Edits to an antibody Fv against a DUF3791 protein

The target is a DUF3791 domain-containing protein from Bacteroidales, or possibly one domain of it: MSKETLNIIEYTIALVNEFAKRYGLSEEDSFQYIDKYNGMELINQCYEIMHTLSFSDSVEGMASYCRRNGGAL

The starting Fv, with heavy and light chains each numbered sequentially: VH: EVQLVESGGGLVQPGGSLRLSCAASGFTIDDYAMHWVRQAPGKGLEWVAGIYPDEGKTYYADSVKGRFTISADTSKNTAYLQMNSLRAEDTAVYYCARPFVVESNRQGYWGQGTLVTVSS VL: DIQMTQSPSSLSASVGDRVTITCRASQDIVIFLAWYQQKPGKAPKLLISWGDILASGVPSRFSGSGSGTDFTLTISSLQPEDFATYYCQQLYSSLATFGQGTKVEIK

Folding the sequences together gives this model.
């Protein structure tokens, strides 16, 4: 496993957890929601800029992306 | 309440230097990306420089690279723009901004601007 | 660098008109776009983040849409106070460039 891949995984876990806190979800429900609404693709495409931002900013971007893909949050 | 206050603008001769300050309140400056944006008289907005929470990495527009340096001092909650080797085309109002904001005081996330005039 | 091209450069419209301003990115910026309003002598004001999220206190007649390379700012019913210049900014790259601006004049 490359160092870059490990960094993306660690970032993804952290973002999912911060999203859970923001929206009052369990970590499992947060992951399932983000995955269902294609939010993992946002991370894969945009990791380079997203990991340089506060988690507050990144969570708002994830919420917007998920809503565009049918999410209710 | 989020507030950004710029200072340090003024009249300077070509080849001179100025340091602009952006004092932040209502948030911790290290937690958010901070930008300097300028606007020459009668012209549009030009992004100049940014400093990002990821290890304080900095980026510059080509027009200022090598001459301008953005930095932040966490203890003073203040961002800076050190401007060296100033040229007439650097004449502008300089704004500091926190760009990634959904809910805000509309004027508190951009400063009021500080005028830099570079003239012989 | 990612170039941002706004269209039109200027327009005139009457109070009550629907106004549409477009912004095109030179490469895919996903949803990393903000819209600003600037009135003469004032600092820019954030209207829209993430392509479509209305900033707090911004009237609901403003809306944003689009993703990828093509983004739109819409004013559903133009008001006299909407006379201003509008800018888009991409925030996908750490070099966060602006469009050239669109000046909206009220007839």

Nothing here has been measured; all structures and outcomes are computed predictions.

Light W50Q+D52T greatly impairs predicted binding. In the starting design, the first baseline, light Trp50 rests against target Gly61 and its backbone hydrogen-bonds to Arg68, while light Asp52 hydrogen-bonds to target Ser64 and forms a salt bridge with Arg68. The mutant cannot be placed reliably on the target. Giving up both a broad ring and a negative charge in CDR-L2 is the likely cause.

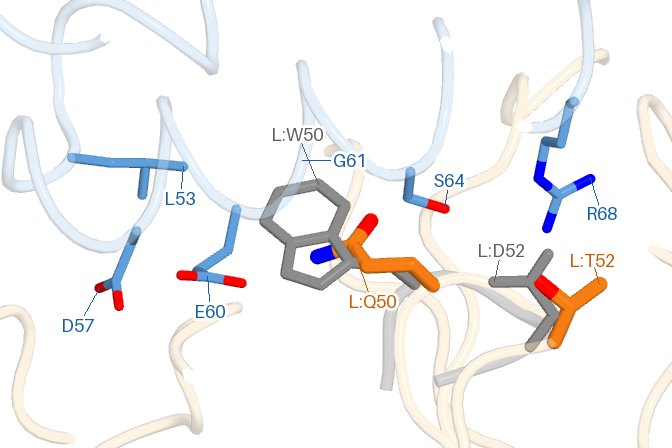
Light W50Q+D52T laid onto the earlier pose near target Gly61, Ser64 and Arg68, with old side chains gray, new ones orange and target residues blue. Dashes in these pictures mark polar contacts in a single prediction; only those that persist from model to model count as bonds in the text.

With heavy D54G+Q107G, the binder is predicted to grip the target better. Heavy Asp54 in CDR-H2 gives up its contacts with target His51 and Thr52, while position 107 in CDR-H3 has no lasting contact either way. Heavy Glu55 takes over the hydrogen bond to His51, heavy Ala33 bonds backbone to backbone with Thr52, and light Phe32 reaches target Leu42. Glycine may let the loops settle differently, though neither edit is tested alone. This mutant becomes the baseline.

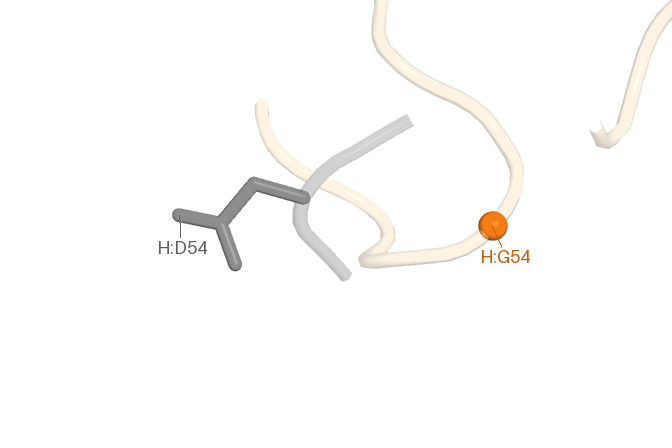
Heavy D54G, with the old binder laid onto the new pose and no target residue near enough to draw.

For light G51P+S94K, the prediction in a word is worse. Light Pro51 presses against target Arg68, which glycine only brushed, and light Lys94 in CDR-L3 just reaches target Glu48 without forming a salt bridge. The new bonds from heavy Ala33 and Glu55 disappear. Proline's rigid backbone may suit CDR-L2 poorly, but the lysine could also be responsible.

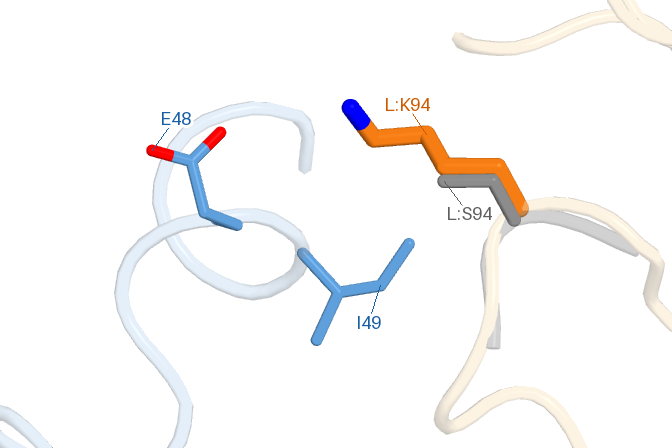
Light S94K beside target Glu48 and Ile49.

Heavy Y32D+light V30I impairs predicted binding. Heavy Tyr32 in CDR-H1 lies against Leu53 and Ser54 in a target loop. Aspartate hydrogen-bonds to the Ser54 backbone, but loses that packing and brings a negative charge close to target Asp57, probably a poor exchange. Light Ile30 meets target Tyr65 as valine did.

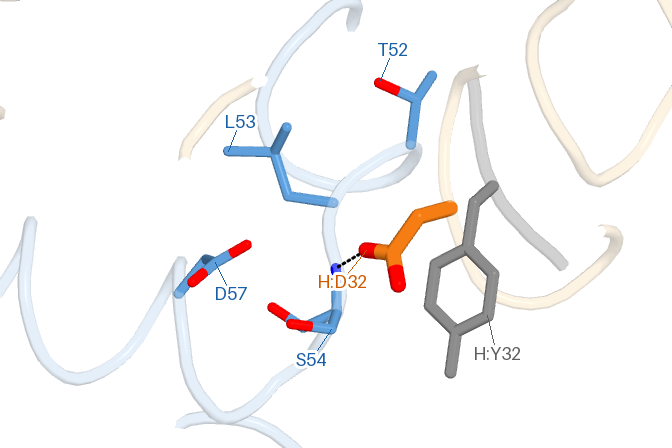
Heavy Y32D near target Leu53, Ser54 and Asp57.

With heavy F100K+light W50T, the modelled grip is far worse, and no dependable pose emerges. In the baseline, heavy Phe100 in CDR-H3 and light Trp50 both touch target Leu53, and the tryptophan extends over target Asp57, Glu60 and Gly61, hydrogen-bonding to the Asp57 backbone. A charged lysine and a small threonine presumably cannot cover this surface.

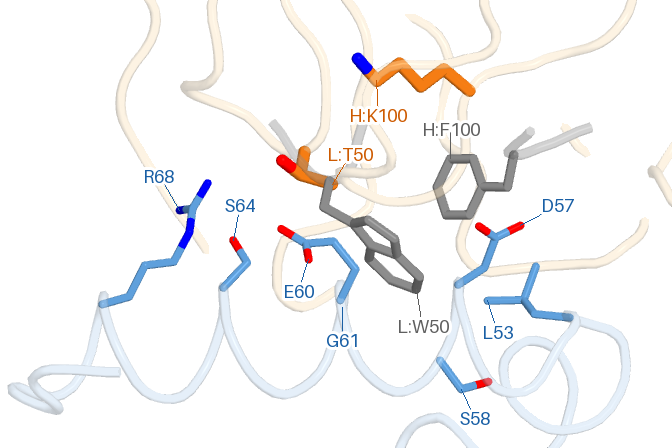
Light W50T+heavy F100K around target Leu53, Asp57 and Gly61.

Heavy R106I+light D52F comes out far worse in the prediction. Heavy position 106 stays clear of the target. Light Phe52 can lean on target Arg68, but can neither pair with its charge nor hydrogen-bond to target Ser64, and light Trp50 loses its bond to the target Asp57 backbone. The missing carboxylate is the likelier explanation.

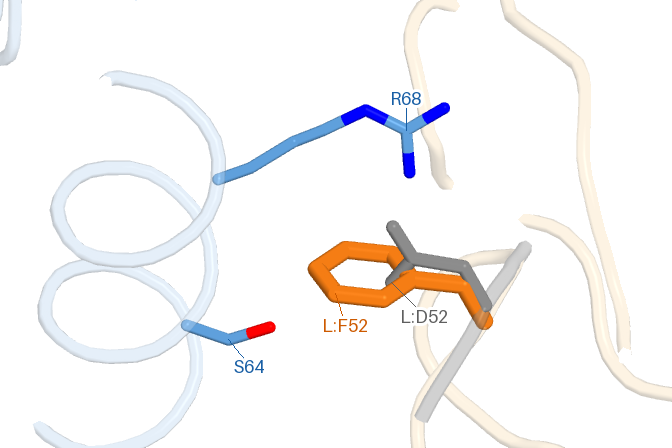
Light D52F by target Ser64 and Arg68, with the old binder laid onto the new pose.

Heavy Y32K weakens predicted binding. Lysine only grazes target Thr52, leaving the tyrosine's contacts with target Leu53 and Ser54 unreplaced. Since both charges have now fared poorly here, the ring's packing surface is probably what counts.

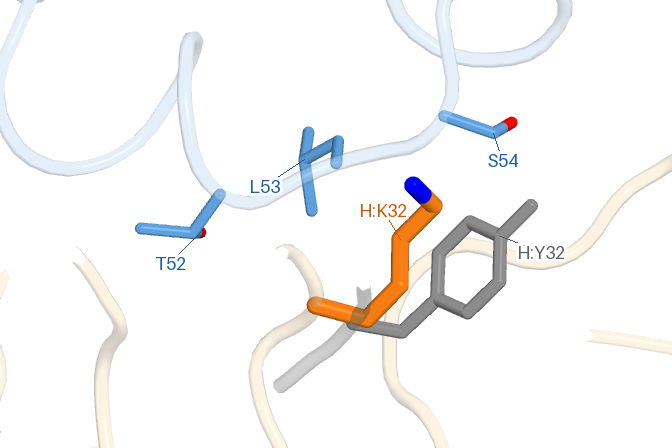
Heavy Y32K beside target Thr52, Leu53 and Ser54.

With heavy P99H, the binder is expected to hold the target less well. Both proline and histidine merely skim target Asp57. Elsewhere, heavy Ala33 and light Trp50 lose their bonds to the target backbone, suggesting that the bulkier ring disturbs the fit indirectly from CDR-H3.

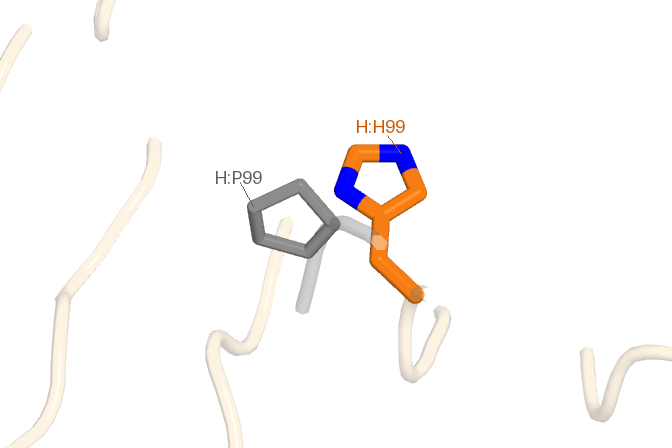
Heavy P99H, with no target residue close enough to show.

The computed verdict on light I53V is better. Isoleucine in CDR-L2 sits against target Ser64, whereas valine, one carbon smaller, lightly touches target Glu60, Ser64 and Arg67. No added contact explains the gain, though a smaller side chain may fit more easily beside this polar stretch of helix. The edit joins the baseline.

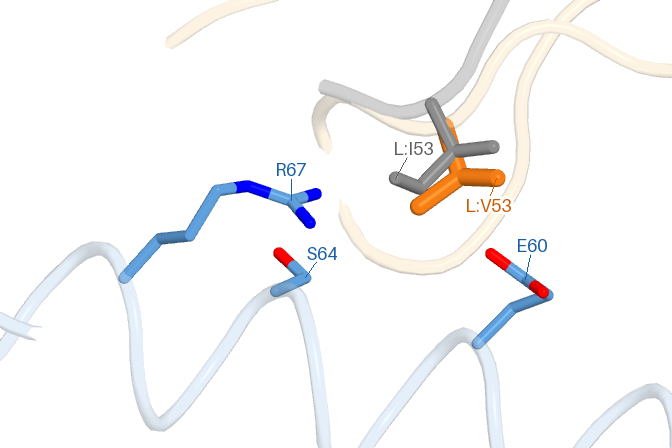
Light I53V near target Glu60, Ser64 and Arg67.

Heavy F100G sharply impairs predicted binding. Removing the ring ends its contact with target Leu53, and heavy Tyr52, which in this baseline lies against target His51 and bonds to its backbone, lets go too. This single edit suggests that nonpolar bulk against Leu53 supports the wider interface, although glycine also loosens the loop.

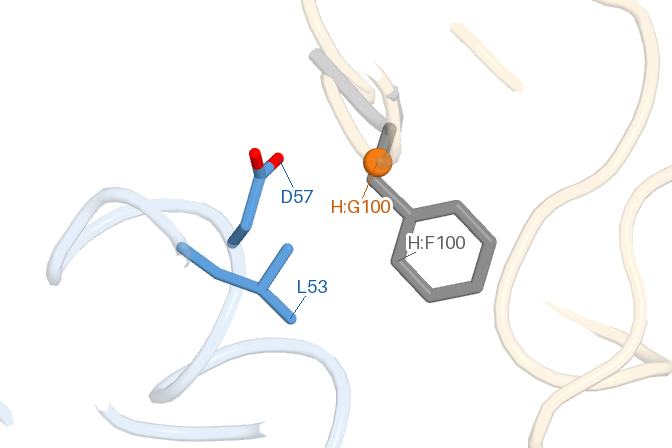
Heavy F100G near target Leu53 and Asp57.

With light W50Y+G51A, the predicted grip is far weaker. Light Tyr50 still covers target Leu53, Asp57 and Gly61, but lacks the hydrogen bond to the Asp57 backbone, while light Ala51 brushes target Arg68 as glycine did. Heavy Ala33 and Tyr52 also lose hydrogen bonds. An aromatic ring alone may be insufficient at position 50, or position 51 may need glycine's backbone freedom.

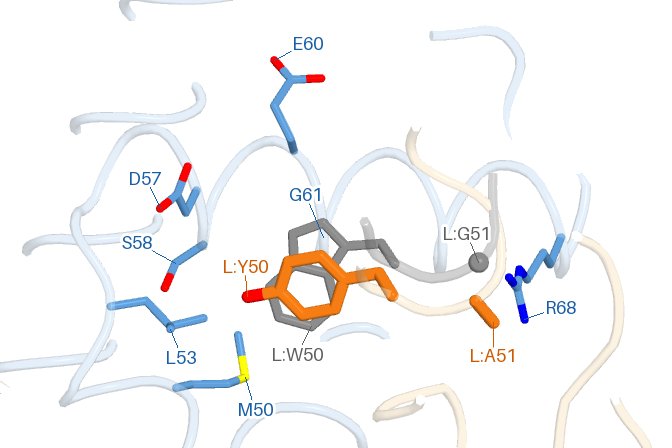
Light W50Y+G51A near target Leu53, Asp57, Gly61 and Arg68.

In a word, heavy V102H is predicted to be neutral. Histidine stops packing against target Asp57, but keeps the backbone hydrogen bond to it and the contact with target Glu60. A bond made through the main chain can survive a change of side chain, which may explain the tolerance. Valine stays.

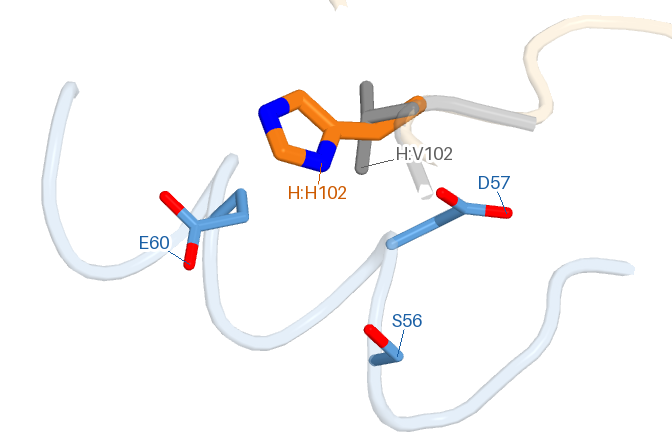
Heavy V102H beside target Ser56, Asp57 and Glu60.

Heavy M34I+light V53L greatly reduces predicted binding. Heavy position 34 in CDR-H1 has no regular target contact, and light Leu53 only glances off target Glu60 and Arg67. However, heavy Ala33 and Tyr52 lose their holds on target Thr52 and His51. Isoleucine could be shifting its neighbour Ala33, or leucine could be too large where valine fits; the pair leaves this open.

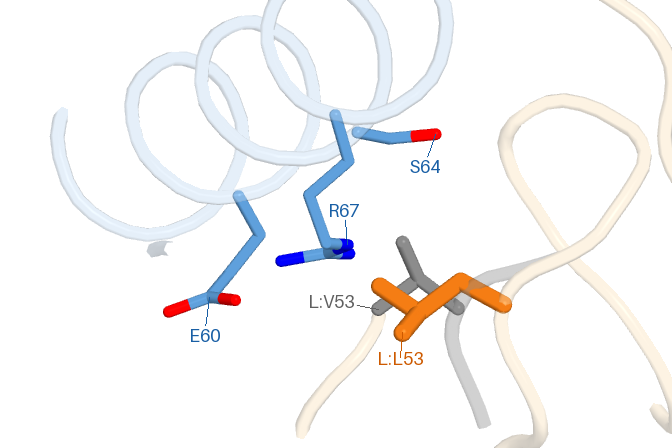
Light V53L near target Glu60, Ser64 and Arg67.

With heavy Y59W+F100M, the modelled grip is about the same, and the baseline stands. Heavy Trp59 in CDR-H2 drops the tyrosine's hydrogen bond to target Glu48, while heavy Met100 preserves the contact with target Leu53. Set beside the glycine result, this suggests that position 100 needs a sizeable hydrophobic side chain, which need not be aromatic.

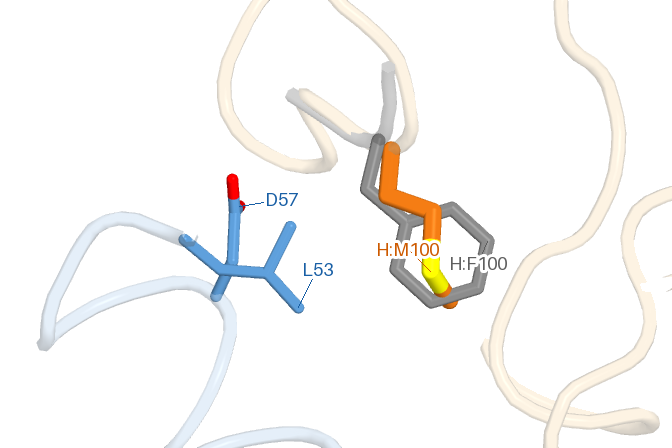
Heavy F100M next to target Leu53 and Asp57.

Light I31V is, by prediction, worse. Valine in CDR-L1 meets target Tyr65 and Arg68 just as isoleucine does, so the local contacts do not explain it. Heavy Ala33 and Tyr52 again lose their bonds, hinting that the shorter side chain alters how the whole Fv sits.

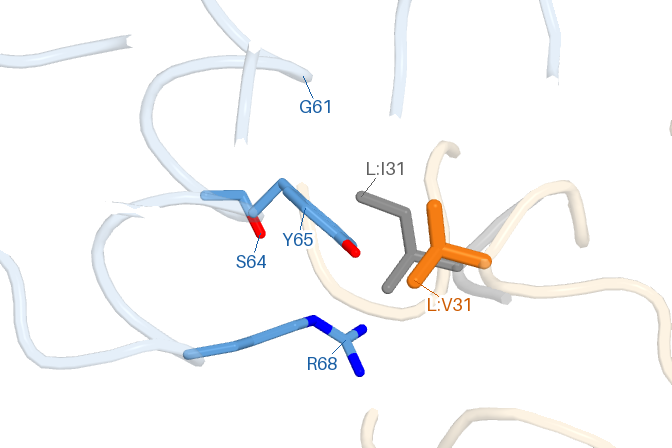
Light I31V near target Tyr65 and Arg68.

Heavy A33L+light F32L improves predicted binding. Heavy Leu33 retains the backbone bond with target Thr52. Light Leu32 keeps target Cys46 and Ile49 but releases Leu42 and Met50; light Ile31 now reaches target Leu42, and light Val30 adds target Gln45 and Cys46. The smaller leucine may let CDR-L1 nestle against this largely nonpolar patch, though the credit belongs to the pair. Both edits enter the baseline.

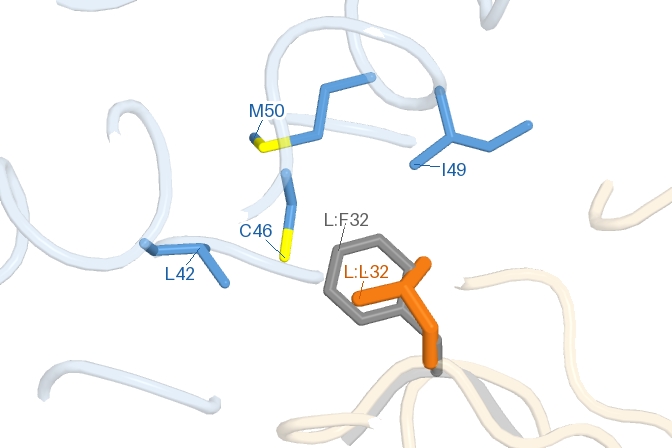
Light F32L beside target Leu42, Cys46, Ile49 and Met50.

With heavy Y59K+light G51W, the expected grip is worse. Heavy position 59 is now out of contact with either side chain. Light Trp51 hydrogen-bonds to target Ser64 and lies against Arg68, but that arginine loses its salt bridge with light Asp52 and its bonds to the backbones of light Trp50 and Gly66. The large ring appears to displace a more valuable polar network.

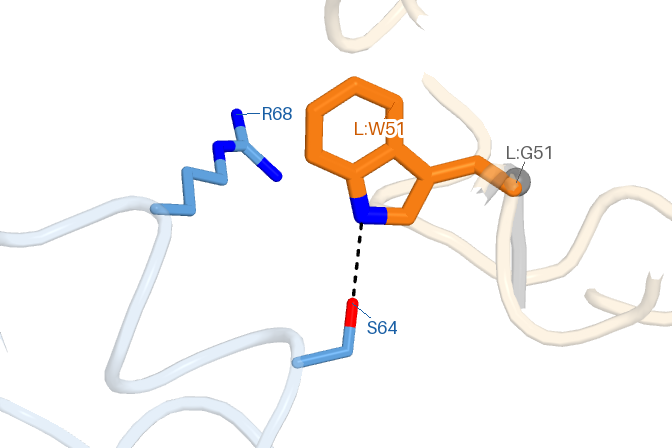
Light G51W near target Ser64 and Arg68.

The prediction for heavy P99V is neutral. Proline and valine each just touch target Leu53. Unlike histidine, valine is compact and nonpolar, and so may fill the same space without disturbing CDR-H3. Proline is kept.

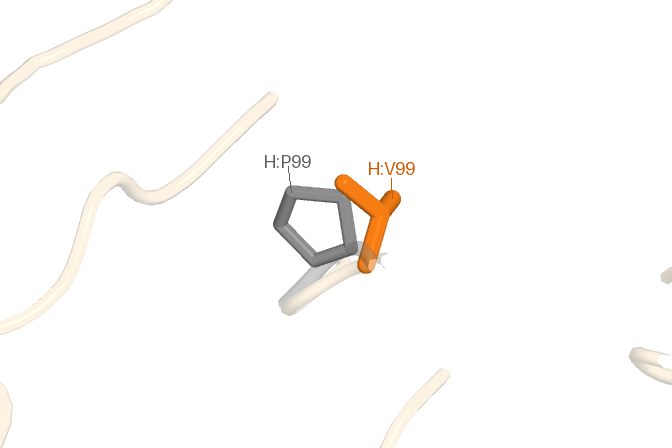
Heavy P99V, with no target residue within drawing range.

The best design overall carries heavy A33L+D54G+Q107G and light F32L+I53V. It is predicted to bind far better than the start, with a confidently modelled interface.

Its sequence is: VH: EVQLVESGGGLVQPGGSLRLSCAASGFTIDDYLMHWVRQAPGKGLEWVAGIYPGEGKTYYADSVKGRFTISADTSKNTAYLQMNSLRAEDTAVYYCARPFVVESNRGGYWGQGTLVTVSS VL: DIQMTQSPSSLSASVGDRVTITCRASQDIVILLAWYQQKPGKAPKLLISWGDVLASGVPSRFSGSGSGTDFTLTISSLQPEDFATYYCQQLYSSLATFGQGTKVEIK

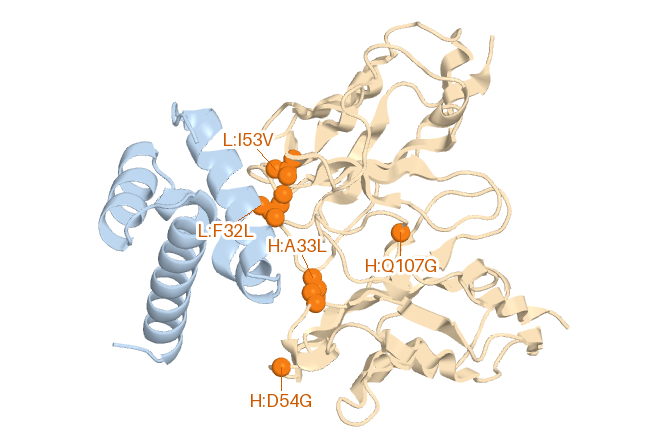
The final complex, with the target pale blue, the binder pale orange and side chains that differ from the start as orange spheres.

The predictions favor a binder that covers target Leu53 and its neighbours with large side chains: tyrosine at heavy 32, phenylalanine or perhaps methionine at heavy 100, and tryptophan at light 50, which also bonds to the target Asp57 backbone. Target Arg68 is best met by aspartate at light 52 and the backbones of light Trp50 and Gly66, with glycine at light 51 leaving room. The patch around target Leu42, Cys46, Ile49 and Tyr65 suits aliphatic side chains, here light Val30, Ile31 and Leu32, and valine is preferred at light 53.

At target His51 and Thr52, the favored arrangement has hydrogen bonds from heavy Tyr52, Glu55 and the Leu33 backbone, with heavy Lys57 pairing with target Glu48 nearby. Bonds to His51 and Thr52 often vanish in poorer mutants, even after distant edits. The predictions argue against charge at heavy 32, glycine at heavy 100, histidine at heavy 99 and shortening light Ile31. They also disfavor replacing light Trp50, Gly51 or Asp52, although that evidence comes entirely from paired edits.